Biochemist: The target is a cupin domain-containing protein from Cytophagales, possibly just one domain of it: MEINAQNKIVRNELQNINVEKREVSLIRIVEIEFQAGQNAPLHNHPCPIVGQIVSGTCLVQIDGENPQFLKSGDTFYEPANTQIIHFDNYSQTEPMKFIAYYLTNGEKDLTEILETKEK

The starting binder is a nanobody, numbered sequentially along its chain: QVKLEESGGGLVQAGGSLRLSCAASGRTFSTYIMGWFRQTPGKERELVAAIASDGDSTHYADSVKGRFTISRDNAKSTVYLQMNSLKPEDTAVYYCAAKASYDPGDYWGPGTQVTVSS

Predicted starting complex, target first:
Amino acid sequence: MEINAQNKIVRNELQNINVEKREVSLIRIVEIEFQAGQNAPLHNHPCPIVGQIVSGTCLVQIDGENPQFLKSGDTFYEPANTQIIHFDNYSQTEPMKFIAYYLTNGEKDLTEILETKEK
Amino acid sequence: QVKLEESGGGLVQAGGSLRLSCAASGRTFSTYIMGWFRQTPGKERELVAAIASDGDSTHYADSVKGRFTISRDNAKSTVYLQMNSLKPEDTAVYYCAAKASYDPGDYWGPGTQVTVSS
């Protein structure tokens, strides 16, 4: 009887994201911290962004999609040129920290703040 | 604009259960992201549980996982917090909160007291 103790690399797929073909010539990696209760304004990006929550609780909603609550270790994706409705620290007591990877190709400004319209 | 009102609080012995309700009035309830927060004197409001507008995405604070359940009934414009296995440290004022998808403002109820005696 063969005793087989193997050190296996464990791979857990966190997201599988289809992105339109595009050129990427510069990746910016940014660690960002939101204070307790801090919300991102309505915004978009000219490039896709992927990232991961390091700590805390994030509410994410992409235009046209359902909102989702993310916790430490969860990944996220912000499509290029798509309105980001919520990217919020949902906690009133704890900071939220995440790492964002901007997949760029010469874009001058990486975030465009959008105005909410009054009715 | 939405108005929120909590109910179902009260005094309960440790190990007991309570169900909080939050009734919403005003515009479309089904599009709001709903949350329960709690506050003790001298502290900020602590997130307890939250539920997305479609009901599929939920979040629980570590301190309440397995004991509390958030749910919503969009037909009744109501969100619930079922609190089981209550502990004295769950004593707080519980607030219902609503966040709209395309409105930057948050809406809060006046709160309901929950007191868990040992």

How does it sit?

Structural biologist: Every structure and binding effect here is predicted by computation, not measured. The nanobody's Ile33, Ala50 and Ala52 cover a patch formed by the target's Leu59, Pro67, Phe69 and Tyr90, and framework residues Phe37 and Leu47 also meet Tyr90. In CDR3, Lys99 forms a salt bridge with the target's Asp88, while the backbone hydrogen-bonds to His86.

Biochemist: Take Pro104 to Leu in the nanobody's CDR3, where proline grazes the target's Thr116. Will this variant bind worse?

Structural biologist: Yes, far worse in the prediction, with no reliable pose. So faint a contact hardly explains that; proline's rigid ring may help shape the loop.

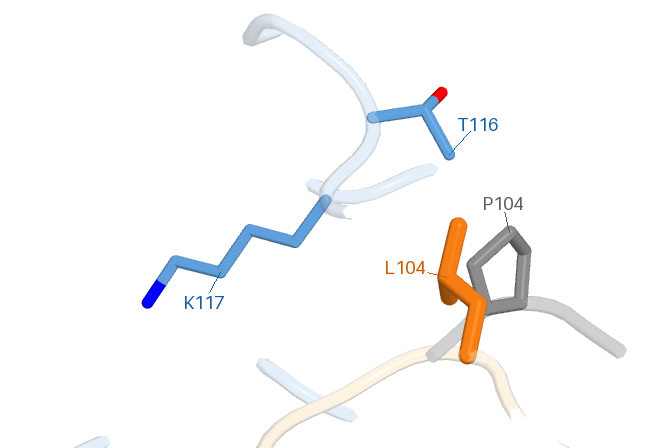
Pro104 to Leu near the target's Thr116 and Lys117, with the old side chain gray, the new one orange and target residues blue. Throughout, dashed lines are the polar contacts of just the one model drawn; a bond that most other predictions lack is treated as absent in the text.

Biochemist: Asp54 in CDR2 rests against the target's Asn66 and hydrogen-bonds to it. How is binding affected by Asp54 to Leu?

Structural biologist: Predicted binding falls sharply, and the placement becomes uncertain. A branched, hydrophobic side chain probably suits this polar spot poorly.

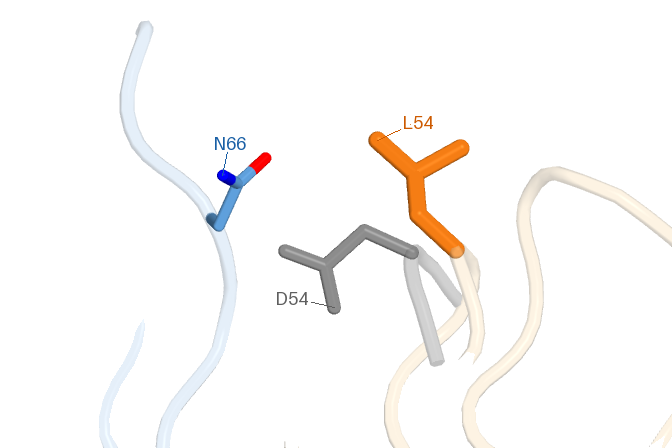
Asp54 to Leu, overlaid on the earlier pose beside the target's Asn66.

Biochemist: Ala52 in CDR2 lies against the target's Pro67. True or false: Ala52 to Arg leaves binding about equal?

Structural biologist: False; it is predicted to bind far worse, without a dependable pose. A space that fits a methyl group likely cannot take a long, charged chain.

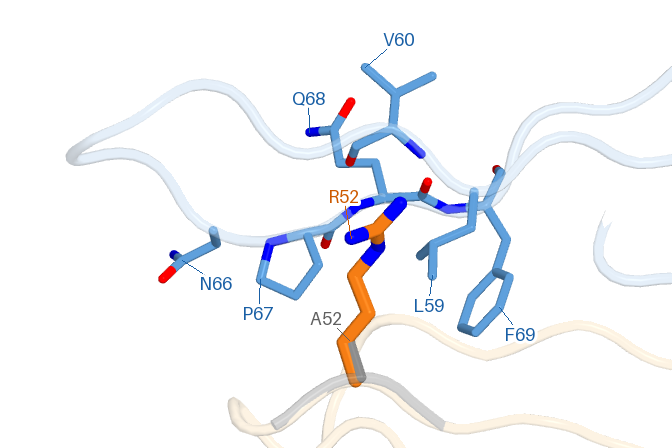
Ala52 to Arg, overlaid on the earlier pose near the target's Pro67 and Phe69.

Biochemist: Now Ile33 to Phe with Tyr102 to Met. Ile33 in CDR1 contacts the target's Leu59, Pro67 and Phe69; Tyr102 in CDR3 hydrogen-bonds to Asp63 and leans on Ile85. Will binding be worse?

Structural biologist: Yes, the prediction is much worse, and no clear pose emerges. Phenylalanine may crowd the patch, but the two substitutions cannot be separated.

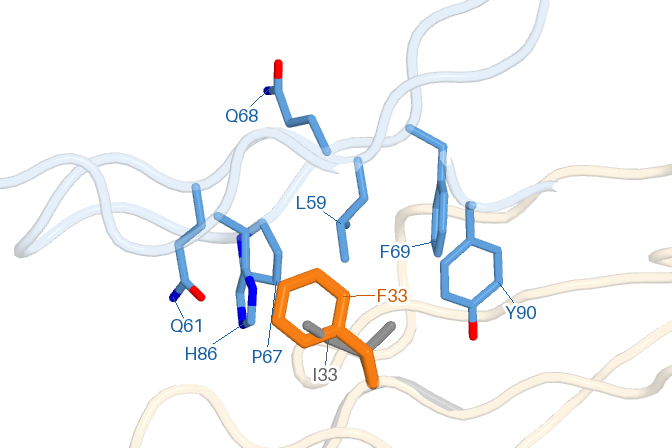
Ile33 to Phe, overlaid on the earlier pose near the target's Leu59, Pro67 and Phe69.

Biochemist: What does Ile33 to Leu do, together with Ile51 to His? Ile33 covers that same patch, and Ile51 in CDR2 just brushes the target's Phe69.

Structural biologist: It greatly weakens modelled binding and leaves the pose unresolved. Leucine's different branching might fit badly, or histidine might disturb the packing beneath CDR2.

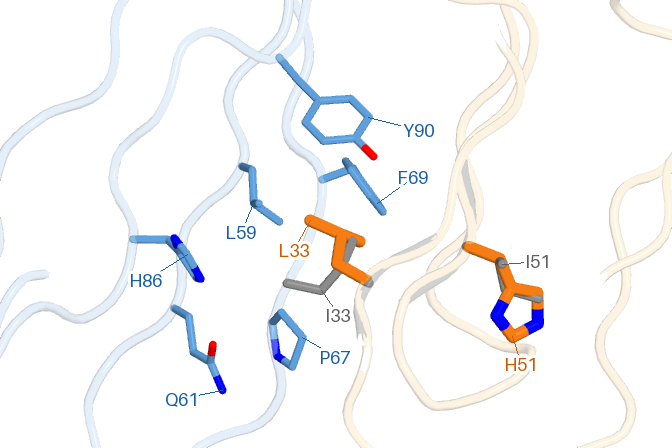
Ile33 to Leu and Ile51 to His, overlaid on the earlier pose near the target's Leu59 and Phe69.

Biochemist: Next, Tyr102 to Gly and Asp103 to Arg in CDR3. Tyr102 meets the target's Asp63 and Ile85, while Asp103 has no lasting contact. Binding stays about equal: true or false?

Structural biologist: False; predicted binding improves, and this becomes the working design. Gly102 hydrogen-bonds through its backbone to the target's His86, Arg103 lightly touches His86 and Glu118, and the nanobody's His59 gains a hydrogen bond to Thr57. The loop may settle closer, or a positive charge may suit Glu118's surroundings; neither substitution can take sole credit.

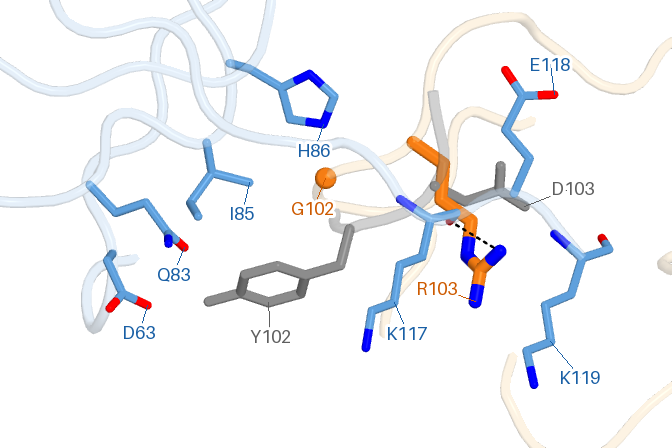
Tyr102 to Gly and Asp103 to Arg near the target's Asp63, Ile85, His86 and Glu118.

Biochemist: On that background, take Asp54 to Asn, where aspartate still hydrogen-bonds to the target's Asn66. Will it bind worse?

Structural biologist: No, about equally by prediction, so the working design stays. Asn54 rests against Asn66 without the hydrogen bond, and Gly102 loses its bond to His86. Aspartate's charge seems dispensable.

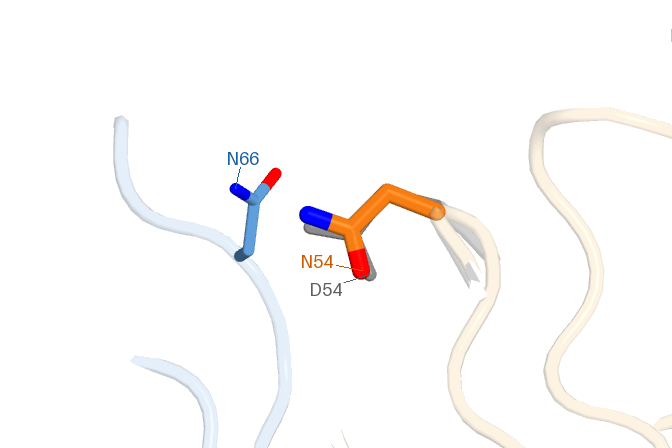
Asp54 to Asn beside the target's Asn66.

Biochemist: And how does Asp54 to Gly, removing the side chain that meets Asn66, affect binding?

Structural biologist: Favorably, in the prediction, and Gly54 is carried forward. It makes no steady target contact, so contacts don't explain the gain. Glycine can adopt backbone angles that strain other residues, which might ease the CDR2 turn and would fit leucine's poor showing.

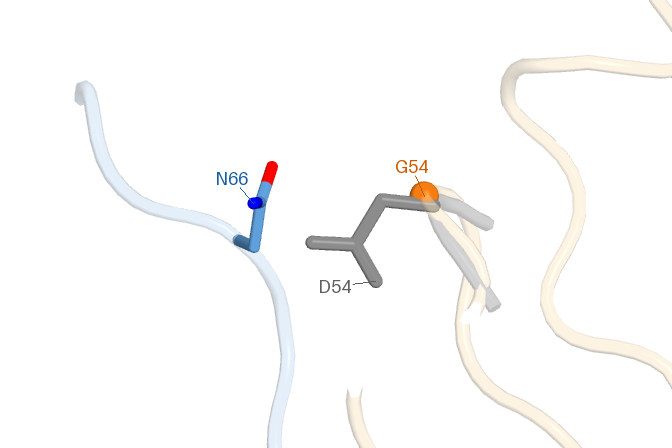
Asp54 to Gly beside the target's Asn66.

Biochemist: Its neighbor Ser53 skims the target's Asn66 and Pro67. Is it true that Ser53 to Trp binds about as well as the working design?

Structural biologist: No, computed binding is far worse, with no trustworthy pose. The large indole ring probably finds no room at this edge.

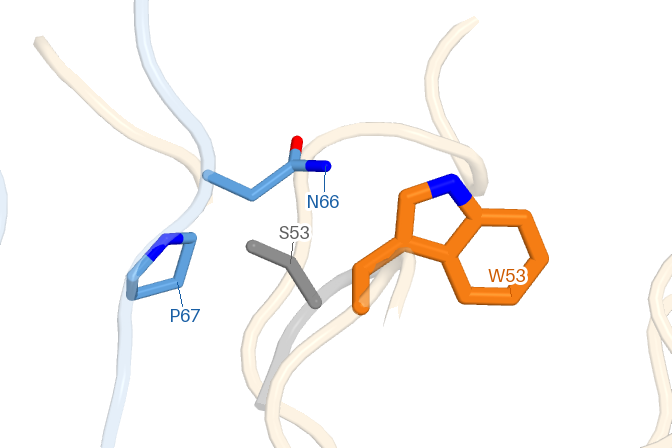
Ser53 to Trp near the target's Asn66 and Pro67.

Biochemist: Consider Met34 to Ile with Ala50 to Tyr. Met34 in CDR1 grazes the target's Tyr90, and Ala50 in CDR2 sits against Phe69 and Tyr90. Will this bind worse?

Structural biologist: Yes, it is predicted to. Ile34 has no steady contact, and Tyr50 meets both rings, but the pose shifts. The nanobody's Lys99 gains bonds to Asn39 and Asp88, and His59 reaches Tyr90, while Ile33 loses both rings and Phe37 loses Tyr90. Tyrosine may wedge the surfaces apart, though Ile34 could contribute.

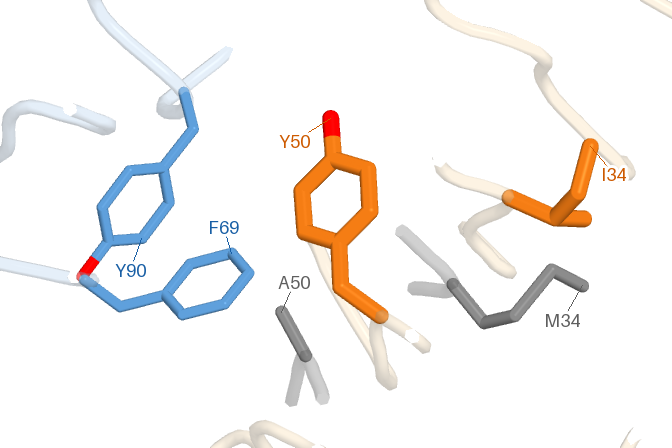
Ala50 to Tyr and Met34 to Ile near the target's Phe69 and Tyr90.

Biochemist: In the working design, Ile33 touches the target's Leu59, Pro67, Phe69 and Tyr90. What does Ile33 to Gly do to binding?

Structural biologist: The predicted loss is large, and no convincing pose remains. This lone substitution suggests that isoleucine fills an important hydrophobic space, which glycine would leave empty.

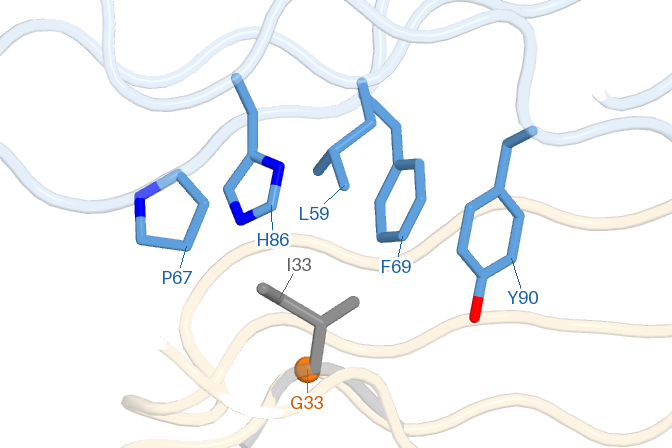
Ile33 to Gly, overlaid on the earlier pose near the target's Leu59, Pro67, Phe69 and Tyr90.

Biochemist: Now Gly35 to Leu in CDR1 and Thr58 to Ser in CDR2. Gly35 faintly contacts the target's Tyr90, and Thr58 its Phe69. About equal binding, true or false?

Structural biologist: True, as modelled, and neither is kept. Both lose their contacts and the pose moves: Ile33 trades Phe69 and Tyr90 for His86, Phe37 leaves Tyr90, and framework residues Glu44 and Arg45 reach the target's Thr93 and Gln92. Gains and losses may cancel.

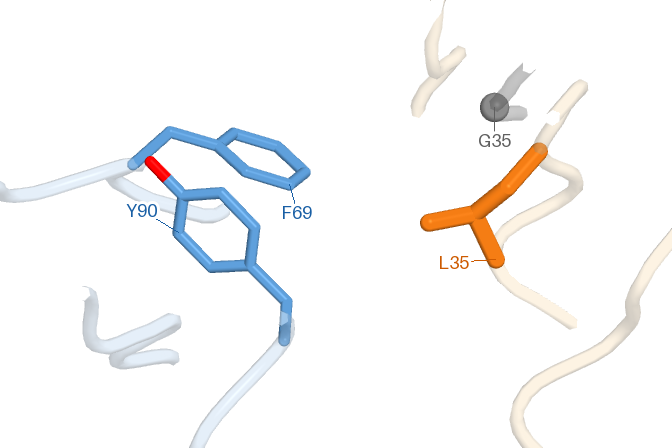
Gly35 to Leu near the target's Phe69 and Tyr90.

Biochemist: Take Ile33 to Tyr with His59 to Lys. Ile33 fills the hydrophobic patch; His59 in CDR2 lies against the target's Thr57 and Phe69, hydrogen-bonding to Thr57. Does binding get worse?

Structural biologist: Yes, far worse by prediction, with no settled pose. Tyrosine may be too bulky, and lysine lacks histidine's flat ring; either could be responsible.

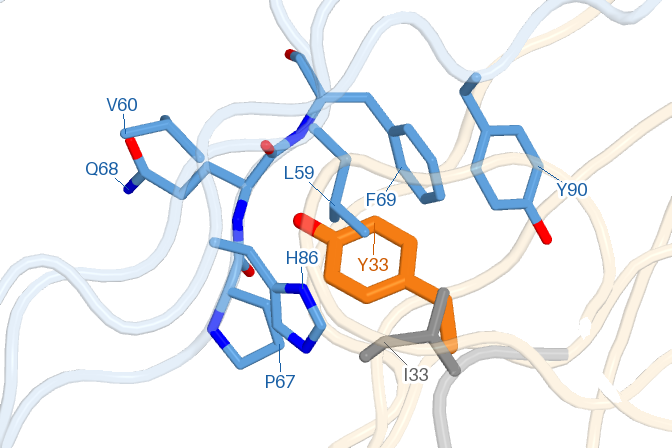
Ile33 to Tyr, overlaid on the earlier pose near the target's Leu59, Pro67, Phe69 and Tyr90.

Biochemist: In CDR3, Ser101 hydrogen-bonds to the target's Gln61, and Arg103 now lies along Lys119. How do Ser101 to Leu and Arg103 to Lys together affect binding?

Structural biologist: Predicted binding drops steeply. Yet Leu101 rests on Gln61, Lys103 forms a salt bridge with Glu118, and the nanobody's Leu47 reaches Ser91. The hydrogen bond to Gln61 goes, but the contacts don't account for so large a fall.

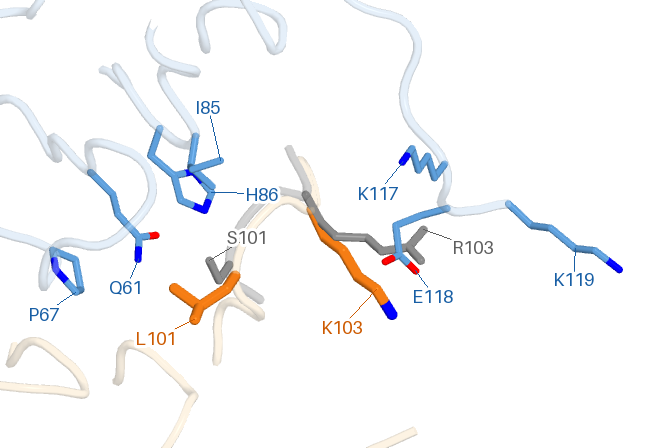
Ser101 to Leu and Arg103 to Lys near the target's Gln61, His86, Glu118 and Lys119.

Biochemist: Now Pro104 to Leu with Asp106 to Tyr, also in CDR3. Here Pro104's backbone hydrogen-bonds to the target's Asn39, and Asp106 brushes Gln92. True or false: binding is about unchanged?

Structural biologist: False; it is expected to be worse. Leu104 keeps the Asn39 bond and adds contacts from Lys117 to Lys119, while Tyr106 hydrogen-bonds to Gln92 and Tyr90's backbone. However, the nanobody's Ala100 loses its backbone bond to His86. The new contacts may pull the loop off that strand.

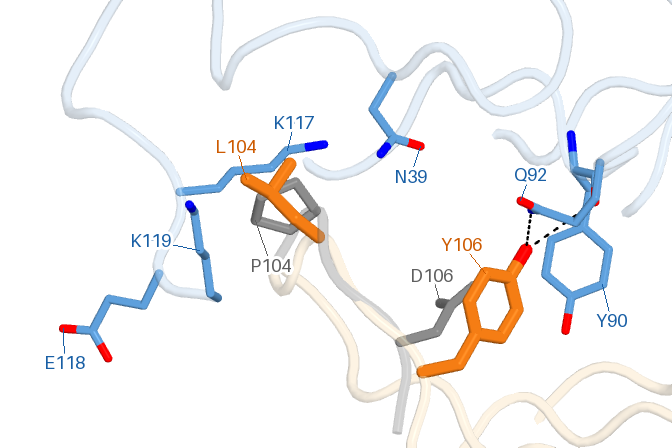
Pro104 to Leu and Asp106 to Tyr near the target's Asn39, Tyr90, Gln92 and Glu118.

Biochemist: What about Asp56 to Ser and Gly102 to Leu? Asp56 in CDR2 has no stable contact, and Gly102's backbone bonds to the target's His86. Will this bind worse?

Structural biologist: No, predicted binding is about the same, and the working design stands. Neither new residue holds a contact. The nanobody's Ser101 and Pro104 lose their bonds to Gln61 and Asn39, while Lys99 regains its salt bridge with Asp88, perhaps compensating. Glycine at 102 seems not to be essential.

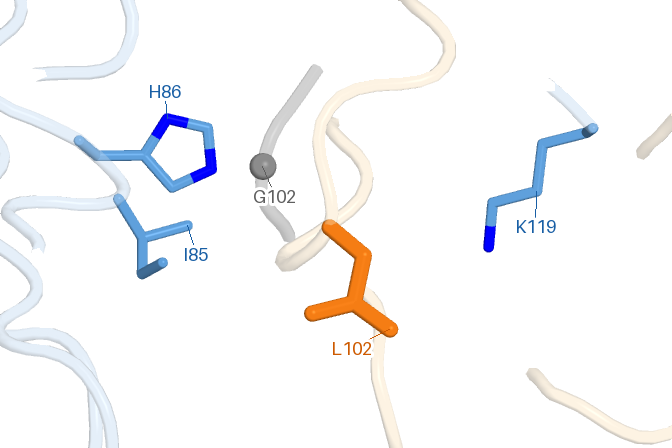
Gly102 to Leu near the target's Ile85, His86 and Lys119.

Biochemist: Arg103 lies against the target's Lys119, and Pro104 bonds to Asn39. How is binding affected by Arg103 to Tyr with Pro104 to Val?

Structural biologist: Very unfavorably in the prediction, which gives no firm pose. Every variant lacking Pro104 has fared worse, consistent with proline shaping the loop, though losing arginine may also matter.

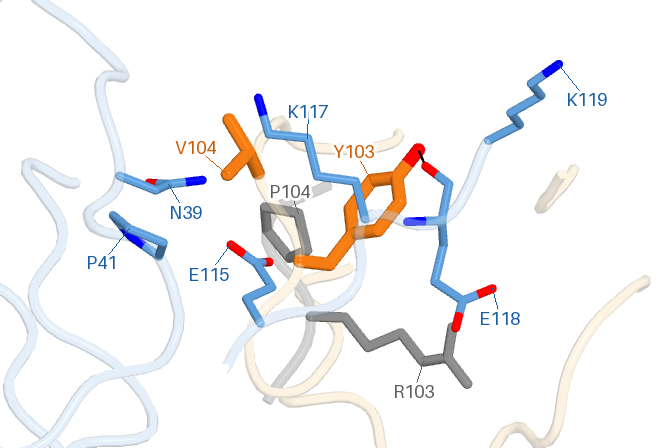
Arg103 to Tyr and Pro104 to Val near the target's Asn39, Glu118 and Lys119.

Biochemist: Take Ser101 to Pro and Asp106 to Asn. Ser101 hydrogen-bonds to the target's Gln61, and Asp106 grazes Gln92. Binding stays about equal: true or false?

Structural biologist: False; computed binding is better, and both enter the working design. Pro101 lightly touches Gln61, Ile85 and His86, Asn106 skims Tyr90 and Gln92, and the nanobody's Lys99 recovers its salt bridge with Asp88. Proline may stiffen the loop, or removing aspartate's charge may free Lys99 for the target. The hydrogen bond to Gln61 appears expendable.

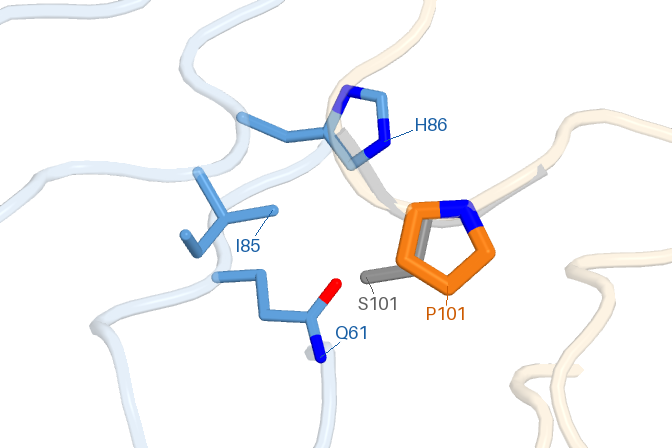
Ser101 to Pro near the target's Gln61, Ile85 and His86.

Biochemist: Then Ser57 to Thr with Arg103 to Gln. Ser57 in CDR2 meets the target's Gln68 and hydrogen-bonds to Phe69's backbone; Arg103 now just reaches His86 and Glu118. Will it bind worse?

Structural biologist: Yes, predicted binding is far worse and the pose is uncertain. Threonine's extra methyl might disrupt the bond to Phe69, or the lost positive charge might matter.

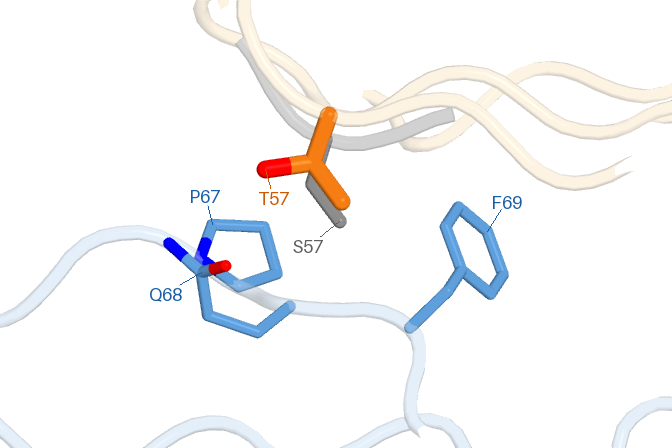
Ser57 to Thr, overlaid on the earlier pose near the target's Gln68 and Phe69.

Biochemist: Which design is best overall?

Structural biologist: The one carrying Asp54 to Gly, Ser101 to Pro, Tyr102 to Gly, Asp103 to Arg and Asp106 to Asn. It is predicted to bind far better than the start, with a confidently modelled interface: QVKLEESGGGLVQAGGSLRLSCAASGRTFSTYIMGWFRQTPGKERELVAAIASGGDSTHYADSVKGRFTISRDNAKSTVYLQMNSLKPEDTAVYYCAAKAPGRPGNYWGPGTQVTVSS

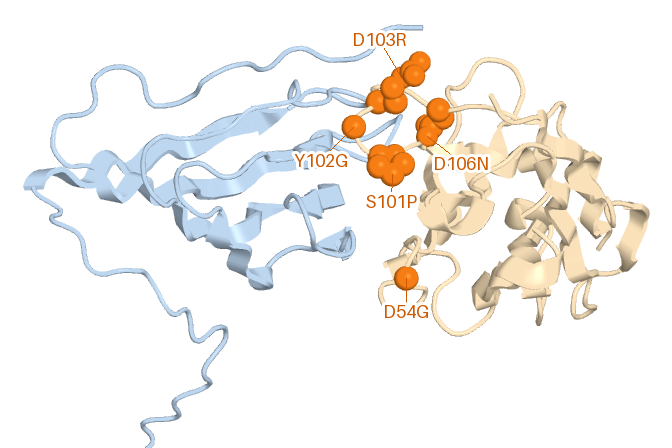
The final complex, with the target pale blue, the binder pale orange and side chains that differ from the start as orange spheres.

Biochemist: So what does this target want from a binder?

Structural biologist: The predictions favor close, compact packing over the target's Leu59, Pro67, Phe69 and Tyr90. On the nanobody, that means isoleucine at 33 and small residues at 50, 52 and 53, with Phe37, Leu47 and Trp108 covering the area around Tyr90 and Gln92. Ser57 and His59 supply hydrogen bonds to the target's Phe69 backbone and Thr57, and glycine is preferred at 54.

In CDR3, they favor Lys99 paired with the target's Asp88, backbone hydrogen bonds to His86, and proline at 104. Gly102 with Arg103, and Pro101 with Asn106, are supported only as pairs. They argue against bulk at 52 or 53, leucine at 54, and replacing Ile33 or Pro104. Extra contacts alone are a poor guide, since several variants gain them while predicted binding falls.